# A nanobody against a cytochrome c domain: reading the interface

How does a binder hold on to a surface where small, greasy side chains lie among charged ones? Covering the nonpolar patches releases water, but any charge buried along the way needs a new partner. This problem arises on a cytochrome c domain-containing protein from Notoacmeibacter marinus, approached here with a nanobody. All structures and binding outcomes below come from computation, and none has been measured.

Target sequence: MIDLLARKALAWAIVLFAVSDRAFASDEIDYGQVEIAIAAVGEVTADLDYGEYLAGECVSCHAVDGPKQAQIPAIAGRNREALIRAMVEYRTGFRKNKVMQTVMTTKGNEEIAALAAWYAAKER

Starting nanobody: QVQLVESGGGLVQPRGSLRLSCAASGFTISTSAMSWYRQAPGKEREMVSTIFPSGSRTNYSDSVKGRFTISRDNAKNTVYLHMNSLKPEDTAVYYCNAAYGFLSPWGQGTQVTVSS

Predicted complex (target, then binder):
Amino acid sequence: MIDLLARKALAWAIVLFAVSDRAFASDEIDYGQVEIAIAAVGEVTADLDYGEYLAGECVSCHAVDGPKQAQIPAIAGRNREALIRAMVEYRTGFRKNKVMQTVMTTKGNEEIAALAAWYAAKER
Amino acid sequence: QVQLVESGGGLVQPRGSLRLSCAASGFTISTSAMSWYRQAPGKEREMVSTIFPSGSRTNYSDSVKGRFTISRDNAKNTVYLHMNSLKPEDTAVYYCNAAYGFLSPWGQGTQVTVSS
């Protein structure tokens, strides 16, 4: 299979490399950029009321008392920083799951901070 | 539509100074980390500096520490890079990027050329 590196702006690093496959959007995802995004979310003041509002679209799969399906991770009461990391990784496309990537592409830093804080505050 | 537009590049003598600007539209930068990158001909794009939402947290690559200063003006939705003590090695196209959603757009960049 011919795999191309994600195009950089001016670079047509369309040169094929003998490297492992990677996830793509329009450009190569650098995990350094992912770490920057994670840290930026960590600086946002979380709004728990907003988190509760946003969680209304999440709890059908990620129910507070545990998901109904074994493939869906239990996230209530998980470490806030771990929740931020997972959500940012889905949003950037670094972490793969088509459903979660679709959900997370519409969430900004304020939404991720709010959701992470709300779920982290739940008892397991 | 998210857009980042870099400006302020030019030709400058060694040990000279330049101020780059990055104007954002289509989103507000207030909750985003904003970064400057540069790419010299035939080189990979490399991080130069990052400023976080607080404005007081900044990172610099070792090659620019003490010479470059990143700043933000949220009211103007703009990030700046003040470059002092410029060296021929600083010659590159400079890009800004937001660690916002997946794969924030890259602009056209602004050329900085330090004569040798």
């Amino acid at each position: 299979m011919i795999d191309l590196l994600a195009r950089k702006a001016l670079a047509w690093a369309i040169v094929l490399f003998a490297v492992s496959d990677r996830a793509f959007a329009s450009d190569e995802i650098d995990y350094g950029q992912v770490e920057i995004a994670i840290a930026a979310v960590g600086e946002v003041t979380a709004d728990l009321d907003y988190g509760e509002y946003l969680a209304g679209e999440c709890v059908s799969c990620h129910a507070v008392d545990g998901p109904k399906q074994a493939q869906i991770p239990a996230i209530a009461g998980r470490n806030r920083e771990a929740l931020i990391r997972a959500m940012v990784e889905y949003r950037t496309g670094f972490r793969k799951n088509k459903v979660m990537q679709t959900v997370m592409t519409t969430k900004g830093n304020e939404e991720i901070a709010a959701l992470a804080a709300w779920y982290a505050a739940k008892e397991r | 539509q998210v857009q980042l537009v870099e400006s302020g590049g030019g030709l400058v003598q060694p040990r000279g100074s330049l101020r780059l600007s990055c104007a954002a539209s289509g989103f507000t930068i207030s909750t985003s980390a904003m970064s400057w990158y540069r790419q010299a001909p035939g080189k990979e794009r490399e991080m130069v500096s990052t400023i976080f939402p607080s404005g007081s947290r900044t990172n610099y690559s070792d090659s620019v520490k003490g010479r470059f200063t990143i700043s933000r003006d949220n009211a103007k939705n703009t990030v700046y890079l003040h470059m002092n003590s410029l060296k021929p090695e600083d010659t590159a196209v400079y890009y800004c990027n937001a660690a916002y959603g997946f794969l924030s757009p890259w602009g056209q960049g602004t050329q900085v050329t330090v004569s040798s």

Residues are numbered sequentially along each chain, without an antibody numbering scheme. Each mutant is compared with the baseline, the best design up to that point, which is replaced only when a mutant improves on it.

## CDR1 and CDR2 beside the target helix

If F52N went into the binder, would the predicted complex be more or less stable? Far less stable. F52, in CDR2, lies against I36, A39, A40 and E43 on a target helix, and with asparagine no reliable pose emerges. A small polar amide is probably a poor cover for this largely nonpolar patch.

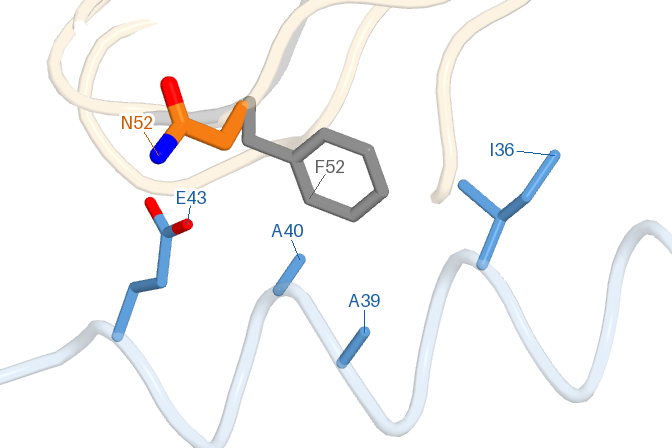
F52N placed on the baseline pose near target I36, A39, A40 and E43, with the old side chain gray, the new one orange and target residues blue. Here and below, any dashes link polar atoms that lie close in one sampled model; only those that persist from model to model count as bonds in the text.

Is the predicted effect of S32L on affinity enhancing, neutral or detrimental? Enhancing, so it becomes the baseline. In CDR1, serine grazes target A40 and N109, while leucine grazes only N109. The binder shifts, bringing its Y100 against target R91 and breaking the salt bridge from its R57 to target E43. The gain may come from this repositioning, since leucine itself touches so little.

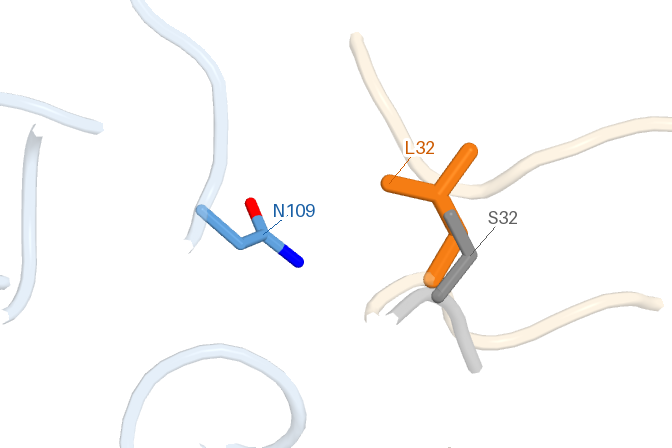
S32L beside target N109.

Is the F52I mutant predicted to bind worse? Yes, far worse. The baseline's ring covers target I36, A39 and A40, but isoleucine gives no dependable pose. Together with the asparagine result, this suggests that the patch needs a broad, flat side chain and that hydrophobicity alone is insufficient.

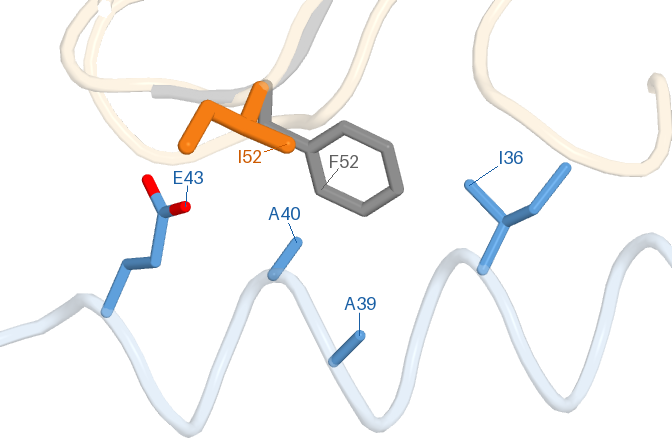
F52I placed on the baseline pose near target I36, A39, A40 and E43.

Would S54Y make the modelled complex more or less stable? Much less stable. S54, in CDR2, hydrogen-bonds to target E43 through both backbone and side chain, whereas the mutant cannot be placed with confidence. Tyrosine also has a hydroxyl, but probably holds it too far out to keep this close arrangement.

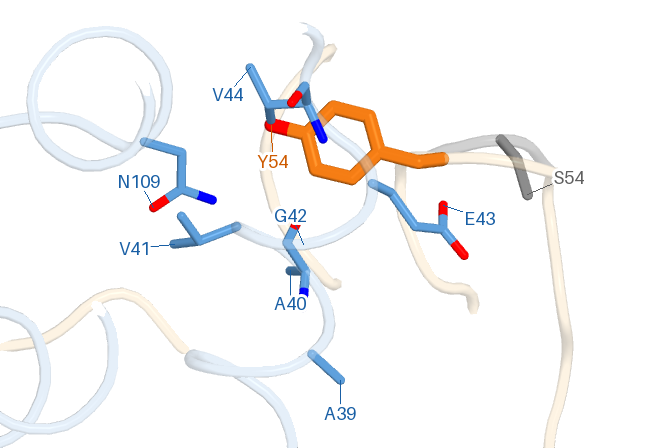
S54Y placed on the baseline pose near target A40, E43 and V44.

## The middle of CDR3

How would you classify A99P for predicted affinity: enhancing, neutral or detrimental? Enhancing, and it joins S32L in the baseline. Alanine rests on target I36 and A37, and proline on Q33 and I36. As the pose shifts, binder R45 forms a salt bridge with target D27, N97 hydrogen-bonds to Q33, and F102 meets E28. Hydrogen bonds from binder T31 to target E110 and from Y37 to Q33 are lost. Proline restricts the backbone and may hold CDR3 in a shape that suits the helix.

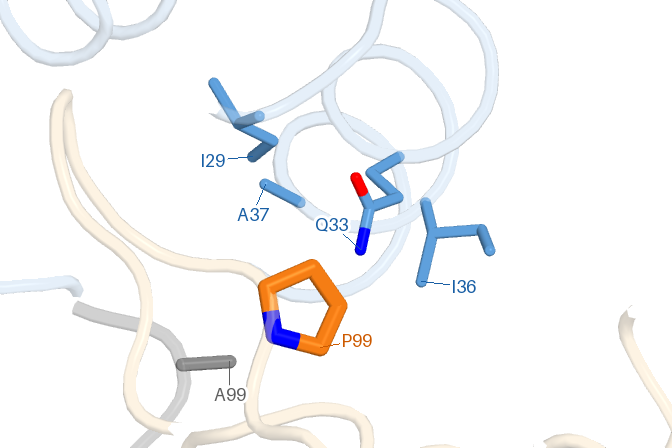
A99P with target I29, Q33, I36 and A37.

Is the Y100L mutant expected to bind worse? Yes, by a wide margin. Binder Y100 lies against target R91 and G108 and makes a backbone hydrogen bond to R91. Leucine leaves the pose uncertain, perhaps because an aromatic face suits an arginine and an exposed glycine better than a branched chain does.

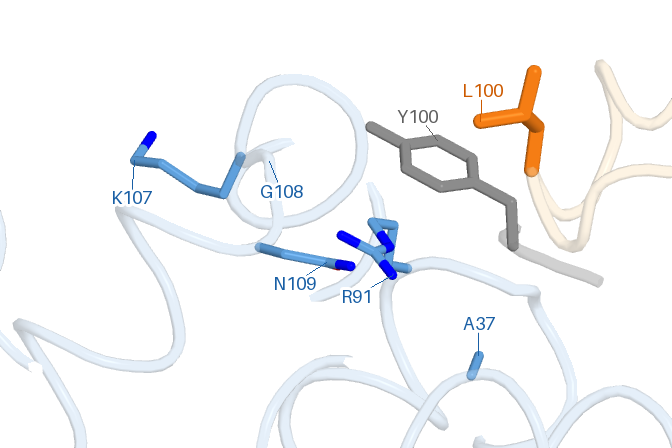
Y100L near target R91, K107 and G108.

With Y100W, is the computed complex more or less stable? Less stable, though the drop is smaller than with leucine. Tryptophan keeps tyrosine's contacts and adds target K107. However, the binder moves, losing the R45 salt bridge to target D27, along with F102's packing on E28 and backbone bond to I29. The larger ring seems to fit locally at the expense of contacts elsewhere.

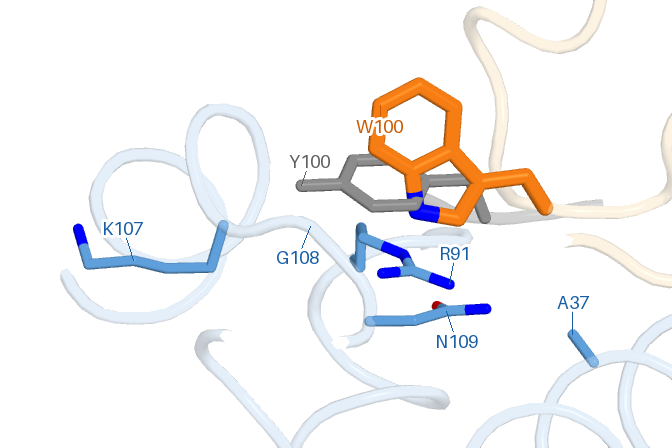
Y100W near target R91, K107 and G108.

## Polar contacts across the three loops

Is T31Y predicted to be enhancing, neutral or detrimental for affinity? Detrimental. Like threonine, tyrosine at this CDR1 position touches target V44 and E110 and makes a backbone hydrogen bond to N109. It even adds a hydrogen bond to E110. These contacts do not explain the loss, a reminder that an extra bond guarantees nothing.

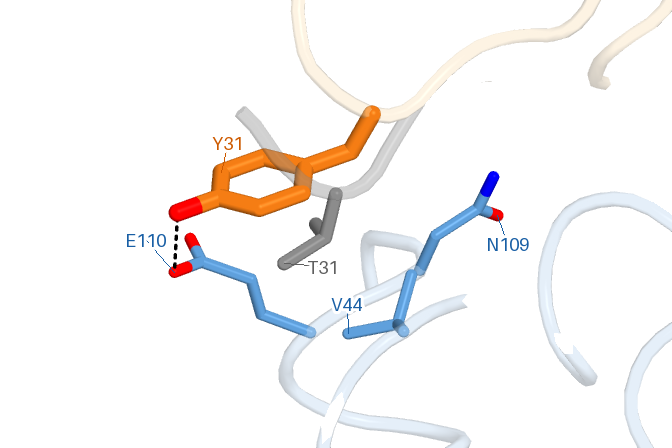
T31Y with target V44, N109 and E110.

Is the N97D mutant going to bind worse in the prediction? Yes, much worse. N97, at the base of CDR3, hydrogen-bonds to target Q33, and with aspartate the model finds no trustworthy pose. The two side chains are similar in shape, so the likely cause is the lost hydrogen-bond donor or the new negative charge facing an acid-rich site.

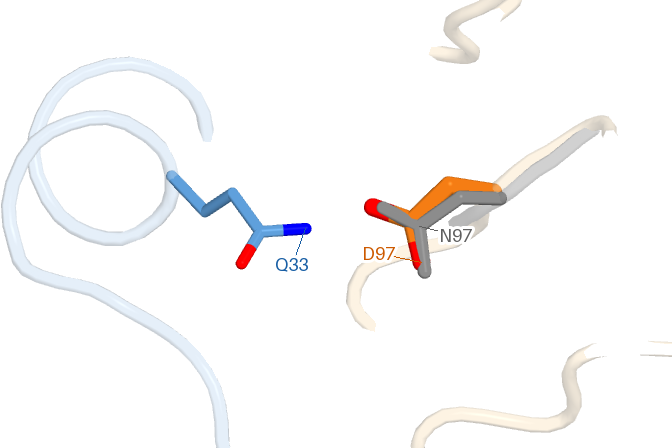
N97D placed on the baseline pose beside target Q33.

Would Y100P leave the predicted complex more or less stable? Far less stable. Tyrosine's contacts with target R91 and G108 give way to an unresolved pose. Proline removes the aromatic ring, as leucine does, and may also bend the backbone that bonds to R91.

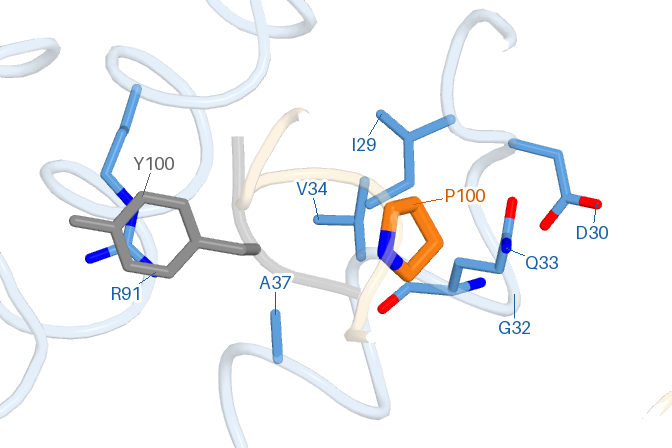
Y100P placed on the baseline pose near target Q33, A37 and R91.

Does R57M count as enhancing, neutral or detrimental for computed affinity? Strongly detrimental. In this baseline, R57 of CDR2 only brushes target A39 and E43, while methionine packs against E43. Closer contact evidently does not help, and the positive charge may matter near this glutamate even without a direct salt bridge.

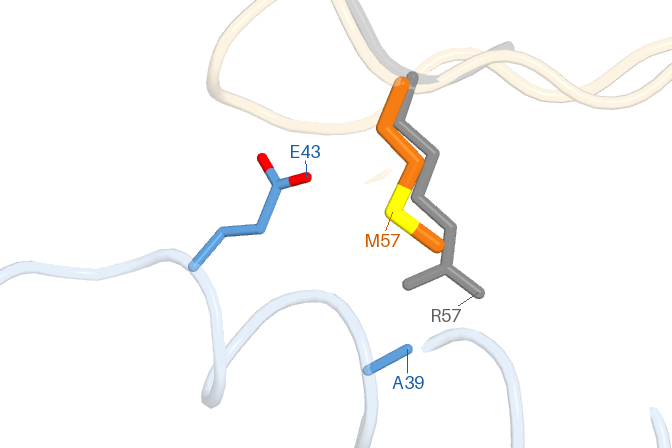
R57M beside target A39 and E43.

Should we expect the Y100D mutant to bind worse? Yes, far worse. Aspartate forms a salt bridge with target R91 and touches A37, but gives up tyrosine's packing and backbone bond. In the shifted pose, binder Y37 bonds to target Q33 and M47 meets I36, while the R45–D27, N97–Q33 and F102–E28 contacts between binder and target disappear. One charge pair apparently cannot replace the ring and the pose it supports.

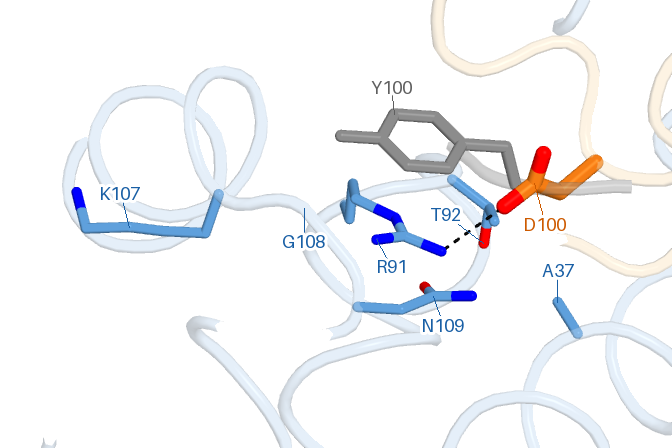
Y100D near target A37, R91 and G108.

## CDR3 and CDR2 at the acidic surfaces

If F102Y went in, would the modelled complex be more or less stable? About equally stable, so the baseline stays. Both rings at this CDR3 position lie against target E28 and T92, with backbone hydrogen bonds to I29 and R91. The new hydroxyl bonds to E28, perhaps merely replacing a bond to water.

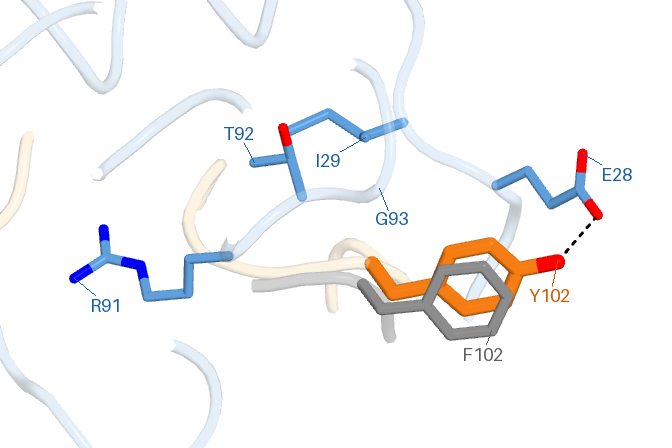
F102Y with target E28, I29, R91 and T92.

Is the expected effect of P99R on affinity enhancing, neutral or detrimental? Severely detrimental. Binder P99 fits against target Q33 and I36, whereas arginine yields no convincing pose. Both alanine and proline are accommodated here, so a long, charged side chain probably lacks room.

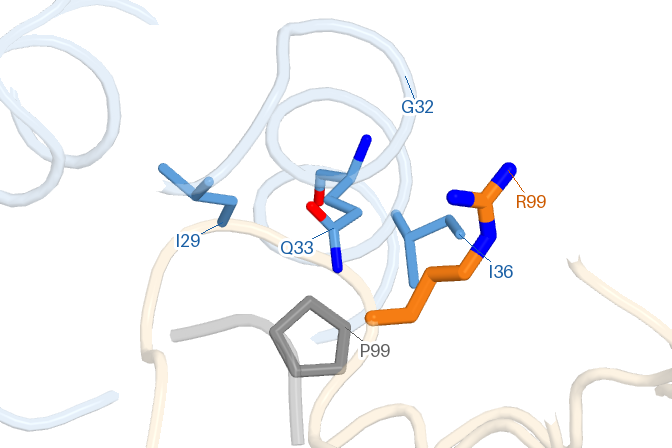
P99R placed on the baseline pose near target Q33 and I36.

Is the F102K mutant predicted to bind worse? No, better, and it becomes the baseline. Phenylalanine's packing and backbone bonds give way to glancing contacts with target D27, E28, I29, R91 and T92. Those contacts alone do not account for the gain. Lysine may benefit from general attraction to D27 and E28, which neither aromatic residue offers, although no salt bridge appears.

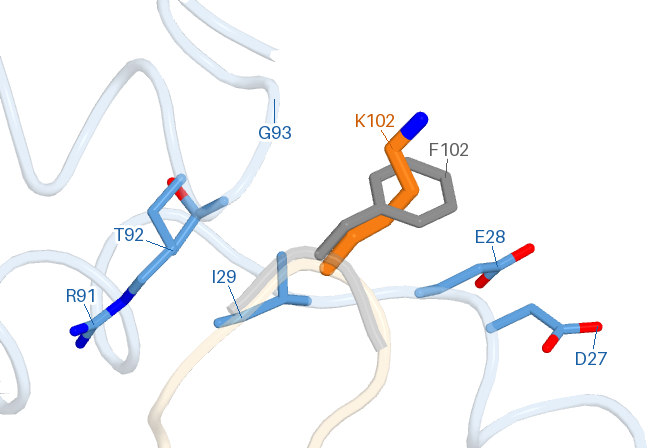
F102K with target D27, E28, I29, R91 and T92.

Would R57Y make the computed complex more or less stable? Much less stable. Binder R57 only skims target A39 and E43, yet with tyrosine there is no reliable pose. Both neutral replacements fare badly, which supports a role for the charge without proving it.

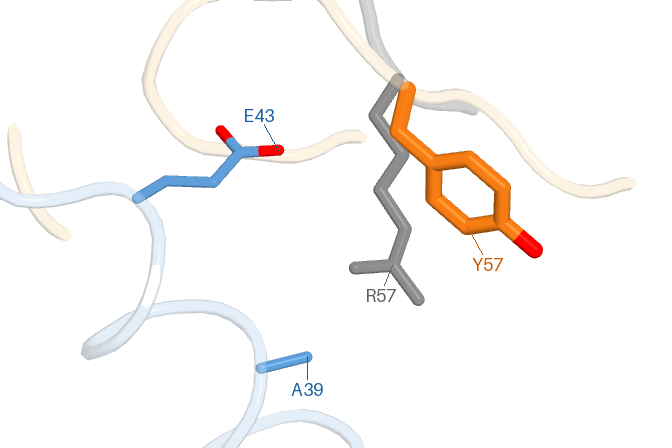
R57Y placed on the baseline pose near target A39 and E43.

## The whole interface

The best design carries S32L/A99P/F102K. It is predicted to bind far better than the starting nanobody, and its interface is modelled with confidence.

Final sequence: QVQLVESGGGLVQPRGSLRLSCAASGFTISTLAMSWYRQAPGKEREMVSTIFPSGSRTNYSDSVKGRFTISRDNAKNTVYLHMNSLKPEDTAVYYCNAPYGKLSPWGQGTQVTVSS

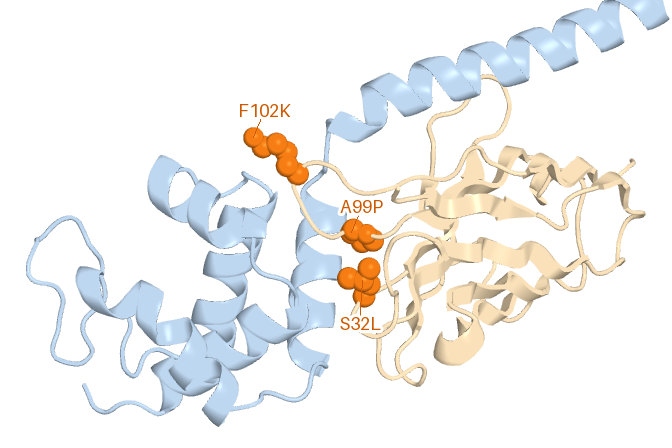
The final complex, with the target pale blue, the binder pale orange and the side chains that differ from the start as orange spheres.

The predictions favor an interface built around two aromatic binder residues: F52 over target I36, A39, A40 and E43, and Y100 against R91 and G108. Small polar residues supply hydrogen bonds, S54 to target E43 and N97 to Q33, while T31 packs on V44 and E110 and bonds to N109 through its backbone. Compact prolines at binder positions 53 and 99 lie along the helix, and L103 and framework W106 rest on target D27 and S26, although 53, 103 and 106 were never varied.

Where contact is light, the predictions favor leucine at binder position 32 and positive side chains near the target's acids, with arginine at 57 and lysine at 102. They argue against losing either central ring, enlarging Y100, adding bulk at 31, 54 or 99, neutralizing 57, or putting an acid at 97. Above all, they favor side chains that suit the whole pose over those that merely add a local bond.